Mutations in a minibinder against glutathione-dependent formaldehyde-activating enzyme

The target is the bacterial glutathione-dependent formaldehyde-activating enzyme.

Target sequence: MASTTGGCLCGAARYRLTEAPTSYGACHCGMCRRWSGGIELGVQVMPGGITWEADETVETYASSVWAERGFCRTCGSNLFWRLTAEGPMQGMMSLSAGSLDDMSGLLFDTEVYIDAKPDSHAFAGERKRMTEADVMAMVNAGGAP

Starting binder sequence: SQAETLRRIINIFKNKGSEEEKEALRKEIEESGNKKALFFFDAFNKAPPELLPIYFIIAYIFLVASEEARQ

Backbone model:
Amino acid sequence: MASTTGGCLCGAARYRLTEAPTSYGACHCGMCRRWSGGIELGVQVMPGGITWEADETVETYASSVWAERGFCRTCGSNLFWRLTAEGPMQGMMSLSAGSLDDMSGLLFDTEVYIDAKPDSHAFAGERKRMTEADVMAMVNAGGAP
Amino acid sequence: SQAETLRRIINIFKNKGSEEEKEALRKEIEESGNKKALFFFDAFNKAPPELLPIYFIIAYIFLVASEEARQ
């Protein structure tokens, strides 16, 4: 069973989730690849789903006009992508799954932007894989072709 | 499914569905017990219009992808 607690490598940044996560996904997009140095594995956290018990070292980088990425400035651990745009979804977060104290029992259930993945590797097993076109088709649902 | 539900939500907000159509869909979602879909419906309904495209992307990734993998 996955933990409700986690933090950075050095222990200076610590958080608690309101619910234990059950699954995680991979993002293969270029931004996630460059930011993580590999493959970003994320746990989705709803607004209000995380409480920081120690956050003095948590620093953010505004990665777009609507979102930021958080990391520990002491040890460099990547911690999250977070929506910053004001509105009802503000604070929606993809929490780096490796920051959990225990990932046991998490289901690896999705990969997004699979069309950006290098051909040199692949995760074993079956799961939902979405291309950029798949994401855009959903965003454009209800629009006339 | 979560994908079908989300498509219906996105369609109603993109096509400027009537308040009656929105309330009917909301009630259907609420009665189904689908709490995440209800959150996204209410978030879309309150959203500044310029944020809806990013909201749709986030909802798809957060709601649909995880649910479909469990099936």

Every structure and binding outcome here is computed, and none has been measured.

The first mutant carries R70W, at a loop arginine that makes no lasting contact with the target. In a word, the prediction is worse. The tryptophan finds no steady partner either, and binder A69 leaves target D109, so the large ring may unsettle the binder's tail.

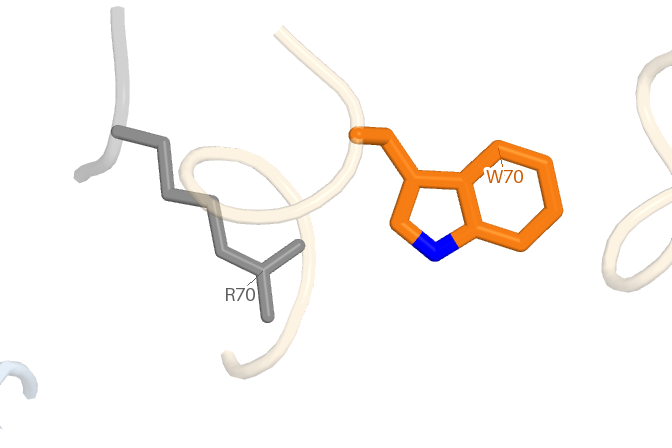
R70W, with the old binder laid onto the new pose, the old side chain gray and the new one orange; target residues, blue in close-ups, are too distant to appear. Here and below, any dashes link polar atoms that lie close in one sampled model; a bond that most other predictions lack is treated as absent in the text.

A47V changes a loop alanine that grazes target P88. By the model's reckoning, this mutant binds far more weakly than the parent sequence. It cannot be placed reliably on the target, perhaps because the loop has no room for a branched side chain.

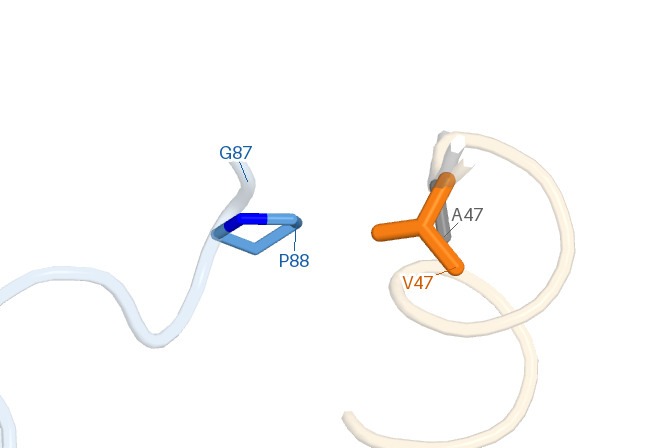
A47V beside target G87 and P88.

K14R, I58V and S66P come together. Binder K14 hydrogen-bonds to the backbone of target V139 and N140, binder I58 sits against target W81, L83, M89 and M92, and binder S66 skims target S23, Q44, D109 and T110. If these mutations were made, binding would be expected to suffer. The arginine keeps only the bond to V139, the valine loses W81 and L83, and the proline just reaches D109. Lost hydrophobic contact at position 58 is a plausible cause, though it is not isolated.

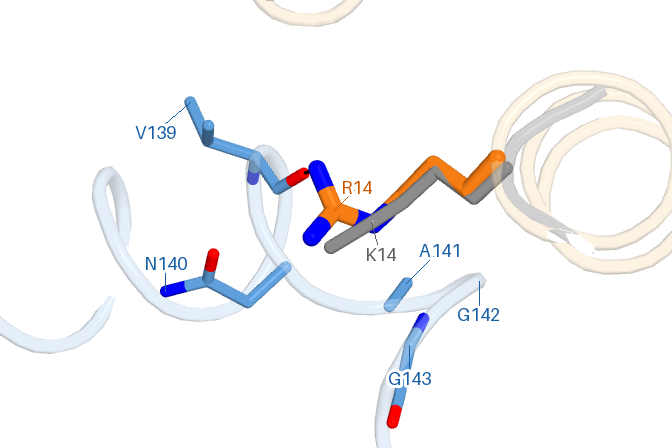
K14R beside target residues V139 to G143.

K14L replaces the same helix 1 lysine that bonds to target V139 and N140. Should the binder carry it, its predicted affinity falls steeply. No dependable bound structure emerges. Leucine's side chain cannot donate hydrogen bonds, which suggests that this stretch of target backbone needs a polar partner.

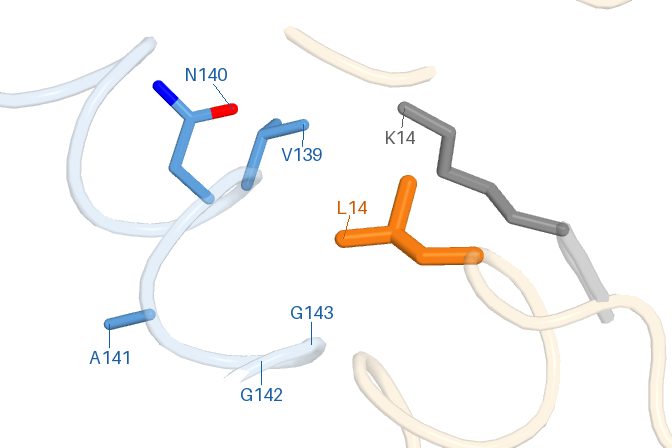
K14L beside target residues V139 to G143.

L51Y alters a helix 4 leucine resting on target A85. With it installed, the binder is predicted to be inferior to the parent sequence. The tyrosine still meets A85, but binder Y55 loses its contact with target P88 and its hydrogen bond to the target M89 backbone. The added bulk seems to displace a useful neighbor.

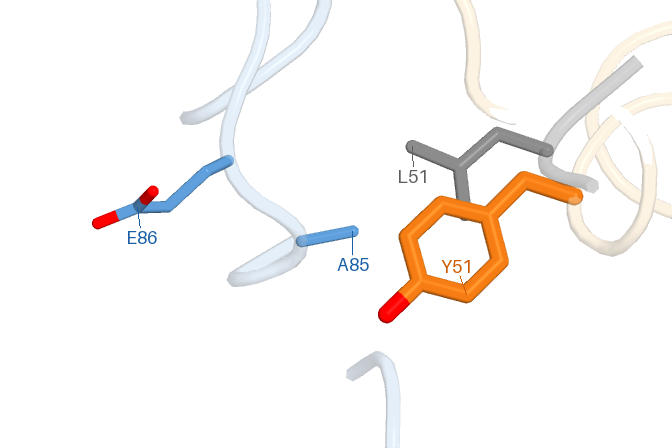
L51Y beside target A85 and E86.

The next mutant combines F40Y, F62R and S66P. Binder F40 lies on target M46, M89 and M92, binder F62 lies on target Q44, M92 and M93, and binder S66 is at the interface's edge. The prediction, in short, is much worse. The model finds no convincing complex. A charge among methionines or a proline in helix 4 could be responsible, but the effects cannot be separated here.

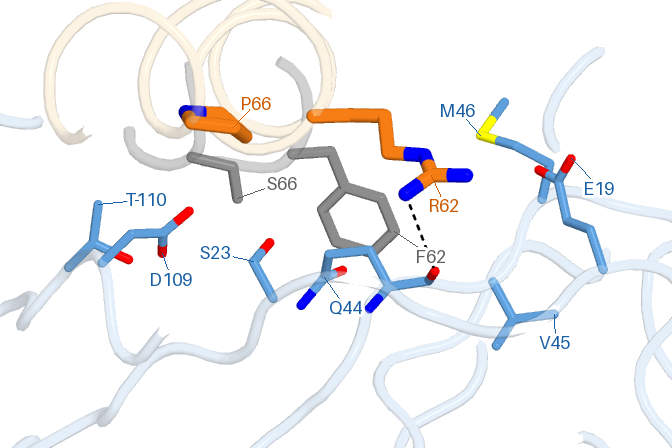
F62R and S66P with target residues including Q44, M46, D109 and T110.

N15D changes a helix 1 asparagine that brushes target G142. The model rates this mutant about as good a binder as the parent sequence, which stays in place. The aspartate has no steady contact, so that light touch probably matters little.

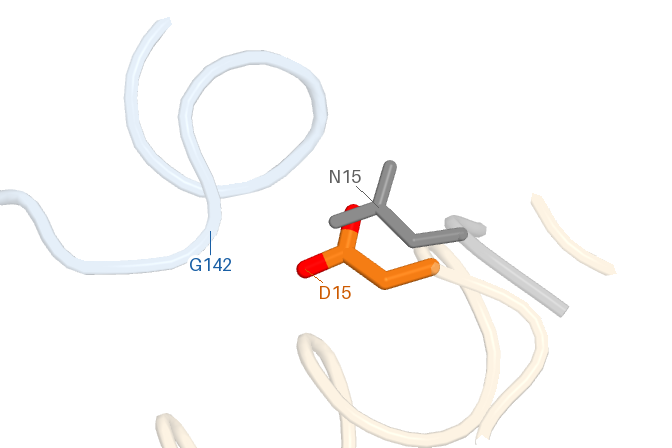
N15D beside target G142.

R7W replaces a helix 1 arginine lying against target M138. If it were made, binding would be severely compromised, according to the model. The binder's placement becomes uncertain. A flexible arginine may fit along the methionine in a way that a rigid indole cannot.

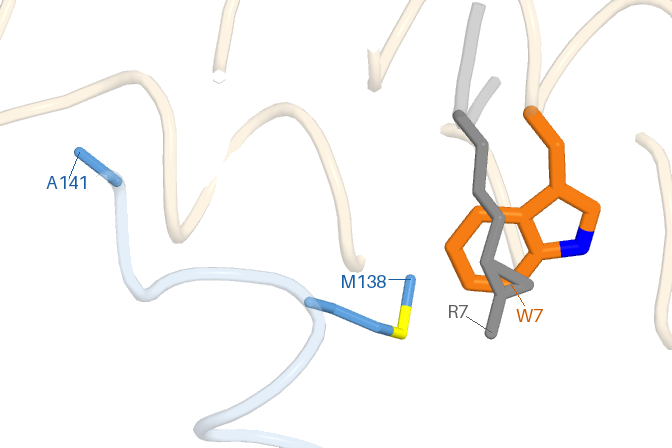
R7W beside target M138 and A141.

I10Y changes an isoleucine one turn along, also on target M138. Should the binder carry it, its affinity is expected to drop sharply. Again there is no trustworthy pose, possibly because tyrosine is too large for the space between helix 1 and the target.

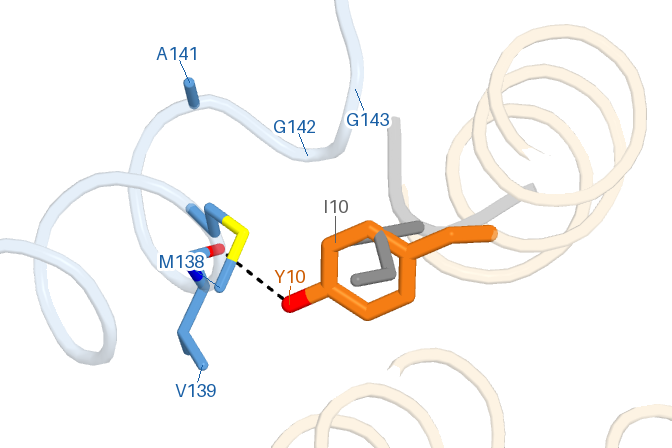
I10Y with target M138, V139 and A141 to G143.

F40Y now appears alone, at the helix 3 phenylalanine touching target M46, M89 and M92. With it installed, the binder is predicted to be superior, and this mutant becomes the parent sequence. The tyrosine keeps M89 and M92 but gives up M46, while binder Y55 gains target L83 and binder K14 gains target G142. No hydrogen bond from the new hydroxyl to the target appears, so the benefit may come from a small shift in seating. The earlier failure with F62R and S66P therefore probably lies with one or both of those mutations.

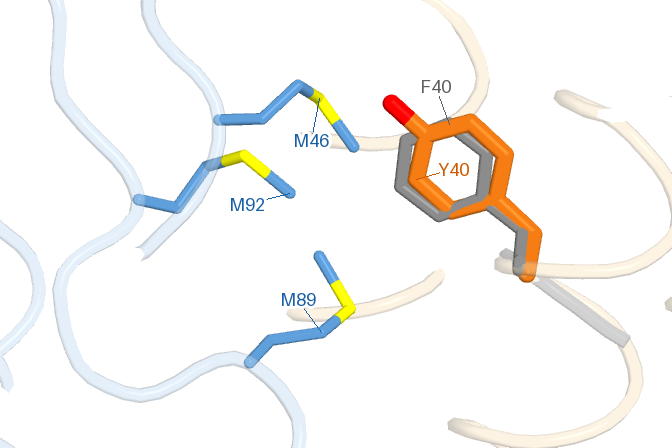
F40Y among target M46, M89 and M92.

Y60V shrinks a helix 4 tyrosine that contacts target M130, V135 and M138. In a word, the prediction is better, and Y60V joins F40Y in the parent sequence. The valine retains V135 and M138. Binder I57 gains target M136, binder I61 gains target Y113, and binder I10 moves from target M138 to V139, although the contacts gained with F40Y lapse. A smaller side chain may let helix 4 settle closer.

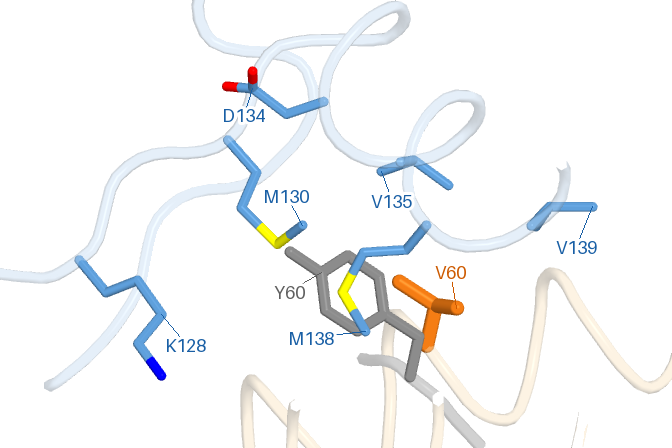
Y60V with target residues including M130, V135, M138 and V139.

A43P, Y55F and I61M are made together. Binder A43 and Y55 both rest on target P88 and M89, the tyrosine also bonding to the M89 backbone, while binder I61 touches target Y113. By the model's reckoning, this mutant is far weaker than the parent sequence. It has no reliable bound position. Proline could distort helix 3 and phenylalanine lacks the bonding hydroxyl, but no single mutation can be blamed.

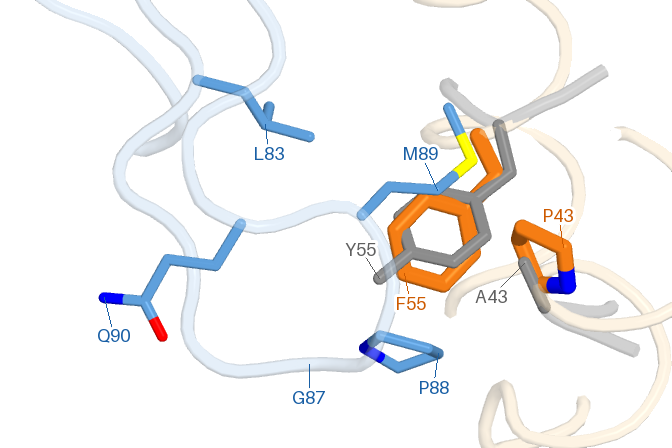
Y55F and A43P, with the mutant laid onto the earlier design's pose, beside target L83 and G87 to Q90.

A43Y enlarges the helix 3 alanine facing target P88 and M89. If it were made, predicted binding would be badly impaired. The tyrosine keeps both partners and adds target M46, and binder Y40 gains a hydrogen bond to target Q44. However, binder F39 loses target M46, P47 and M89. The new ring apparently crowds out a better-placed one, and the added contacts do not compensate.

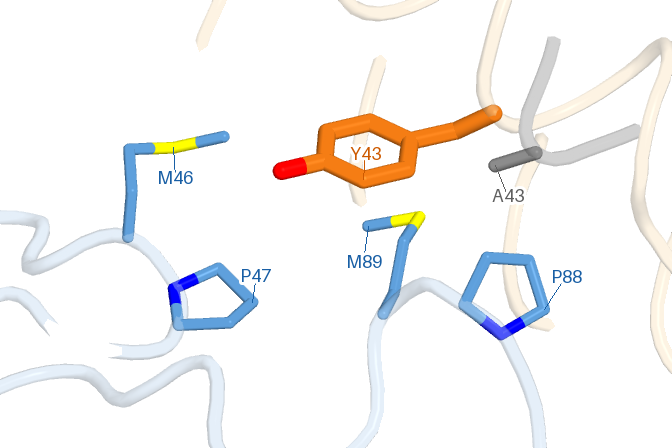
A43Y among target M46, P47, P88 and M89.

Another mutant carries A3R, I10L and F62T. Binder A3 grazes target M138, binder I10 meets target V139 and G142, and binder F62 covers target Q44, W81, M92 and M93. Should the binder carry all three, its computed affinity holds roughly steady, and the parent sequence is kept. The arginine lies on M138 but nears the like charge of target K128, the leucine makes only light contact, and the threonine retains just Q44. Gains may offset losses, though the contacts do not clearly explain why losing the ring is tolerated.

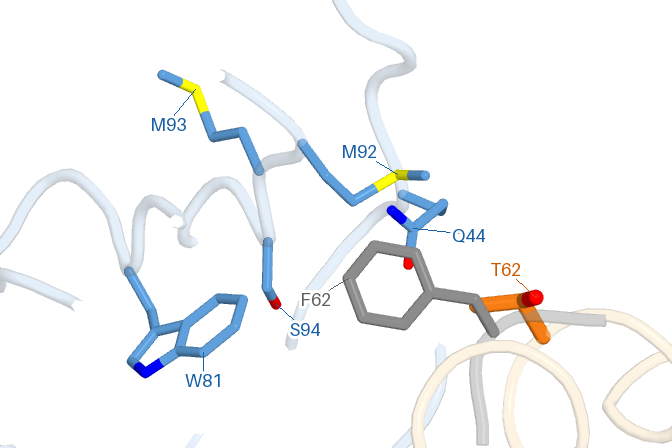
F62T with target Q44, W81, M92, M93 and S94.

K14R, P48R and Y55R introduce three arginines. In this parent sequence, binder K14 only skims target V139 and N140, binder P48 skims target E86 and P88, and binder Y55 rests on target P88 and M89, with its backbone hydrogen bond intact. With these installed, the binder is predicted to be greatly inferior. The model cannot settle on a complex. Both mutants lacking Y55 fare badly, which hints at its importance, although each carries other mutations.

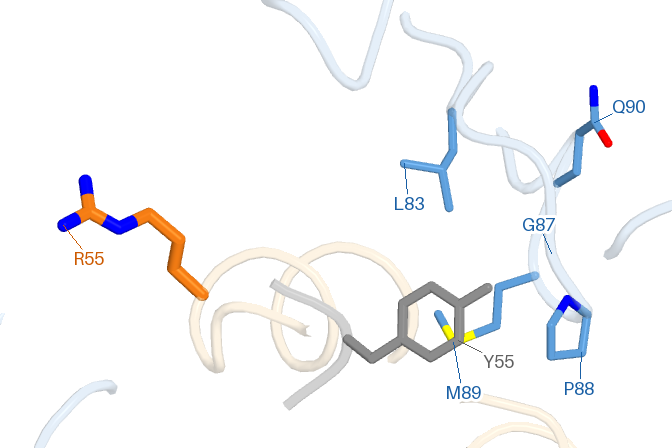
Y55R, with the mutant laid onto the earlier design's pose, beside target L83 and G87 to Q90.

I10L, L51V and E68T come as a set. Binder I10 contacts target V139 and G142, binder L51 contacts target W66 and A85, and the binder's loop residue E68 has no steady partner. Summed up in a word, the prediction is better, and all three enter the parent sequence. The leucine touches the target lightly, the valine keeps only A85, and the threonine stays free. Binder L6, I54 and Y55 gain target M138, W66 and L83, respectively, while binder I58 and V64 lose target L83 and K128. Improved packing by neighbors may explain the result, but the credit belongs to the set.

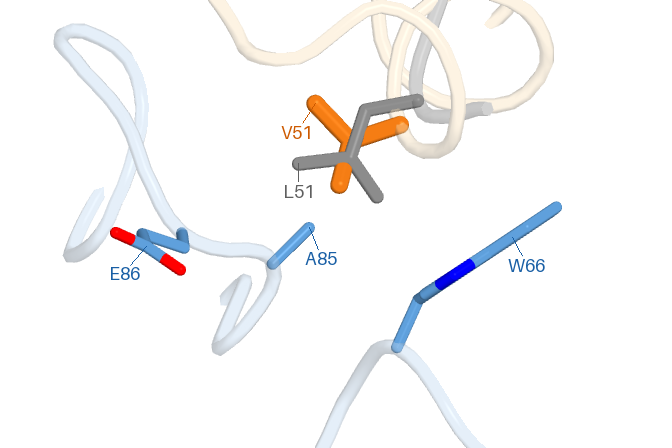
L51V beside target W66, A85 and E86.

S66P alone changes the serine at the end of helix 4, in faint contact with target Q44, D109 and T110. The model judges it about equal to the parent sequence, and it is not carried forward. The proline still brushes Q44 and D109, and probably disrupts little so near the helix's end. This makes F62R the likelier culprit in their shared mutant.

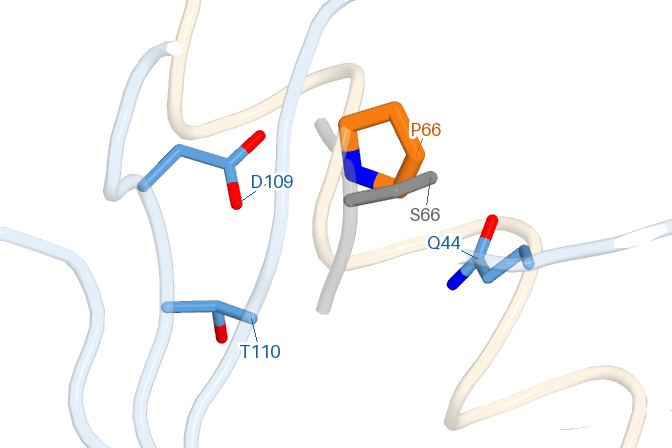
S66P beside target Q44, D109 and T110.

K14R alone replaces a lysine that now lies on target V139 and N140 and bonds to the V139 backbone. If it were made, binding would be expected to stay much the same, and the parent sequence is retained. Arginine bonds to the N140 backbone instead, suggesting that either donor serves. Since K14R and S66P are each neutral, I58V probably explains their earlier joint loss, though the parent sequence has changed since then.

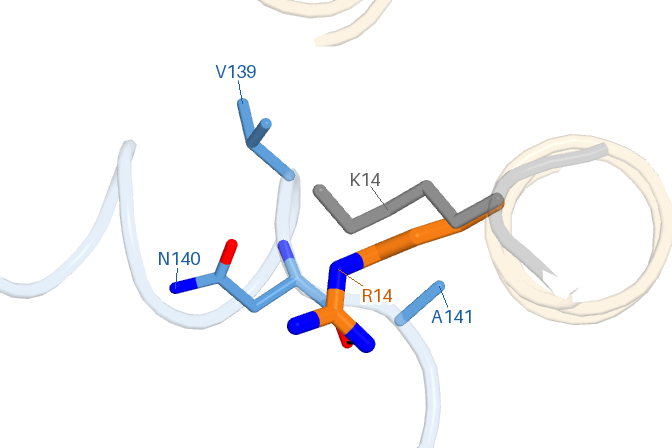
K14R beside target V139, N140 and A141.

The best design carries I10L, F40Y, L51V, Y60V and E68T. It is predicted to bind far better than the starting binder, with a confidently modelled interface.

Final binder sequence: SQAETLRRILNIFKNKGSEEEKEALRKEIEESGNKKALFYFDAFNKAPPEVLPIYFIIAVIFLVASETARQ

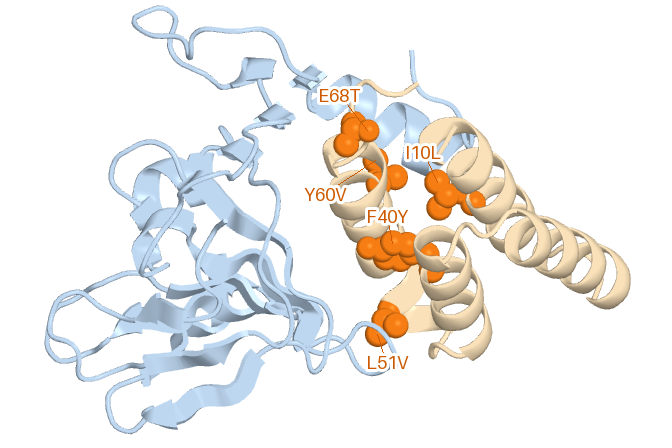
The whole final complex, with the target pale blue, the binder pale orange and side chains that differ from the start as orange spheres.

The predictions favor a largely hydrophobic binder face over this target's methionines. Binder F39, Y40 and I58 cover target M89 and M92, with tyrosine preferred to phenylalanine at 40 and isoleucine probably preferred to valine at 58. Binder Y55 looks worth preserving, since it both packs against the target loop around P88 and hydrogen-bonds to its backbone. Along the target helix from V135 to N140, the model favors a compact valine at binder position 60, an aliphatic residue at 10, arginine over tryptophan at 7, and lysine or arginine as a hydrogen-bond donor at 14.

The predictions disfavor large aromatics at binder positions 7, 10, 43, 51 and 70, valine in place of alanine at 47, leucine at 14, and probably arginine at 62. Aspartate at 15 and proline at 66 appear tolerated, as does threonine at 62 alongside its companion mutations. Overall, the model prefers side chains that leave their neighbors well seated to bulky ones that add contacts of their own.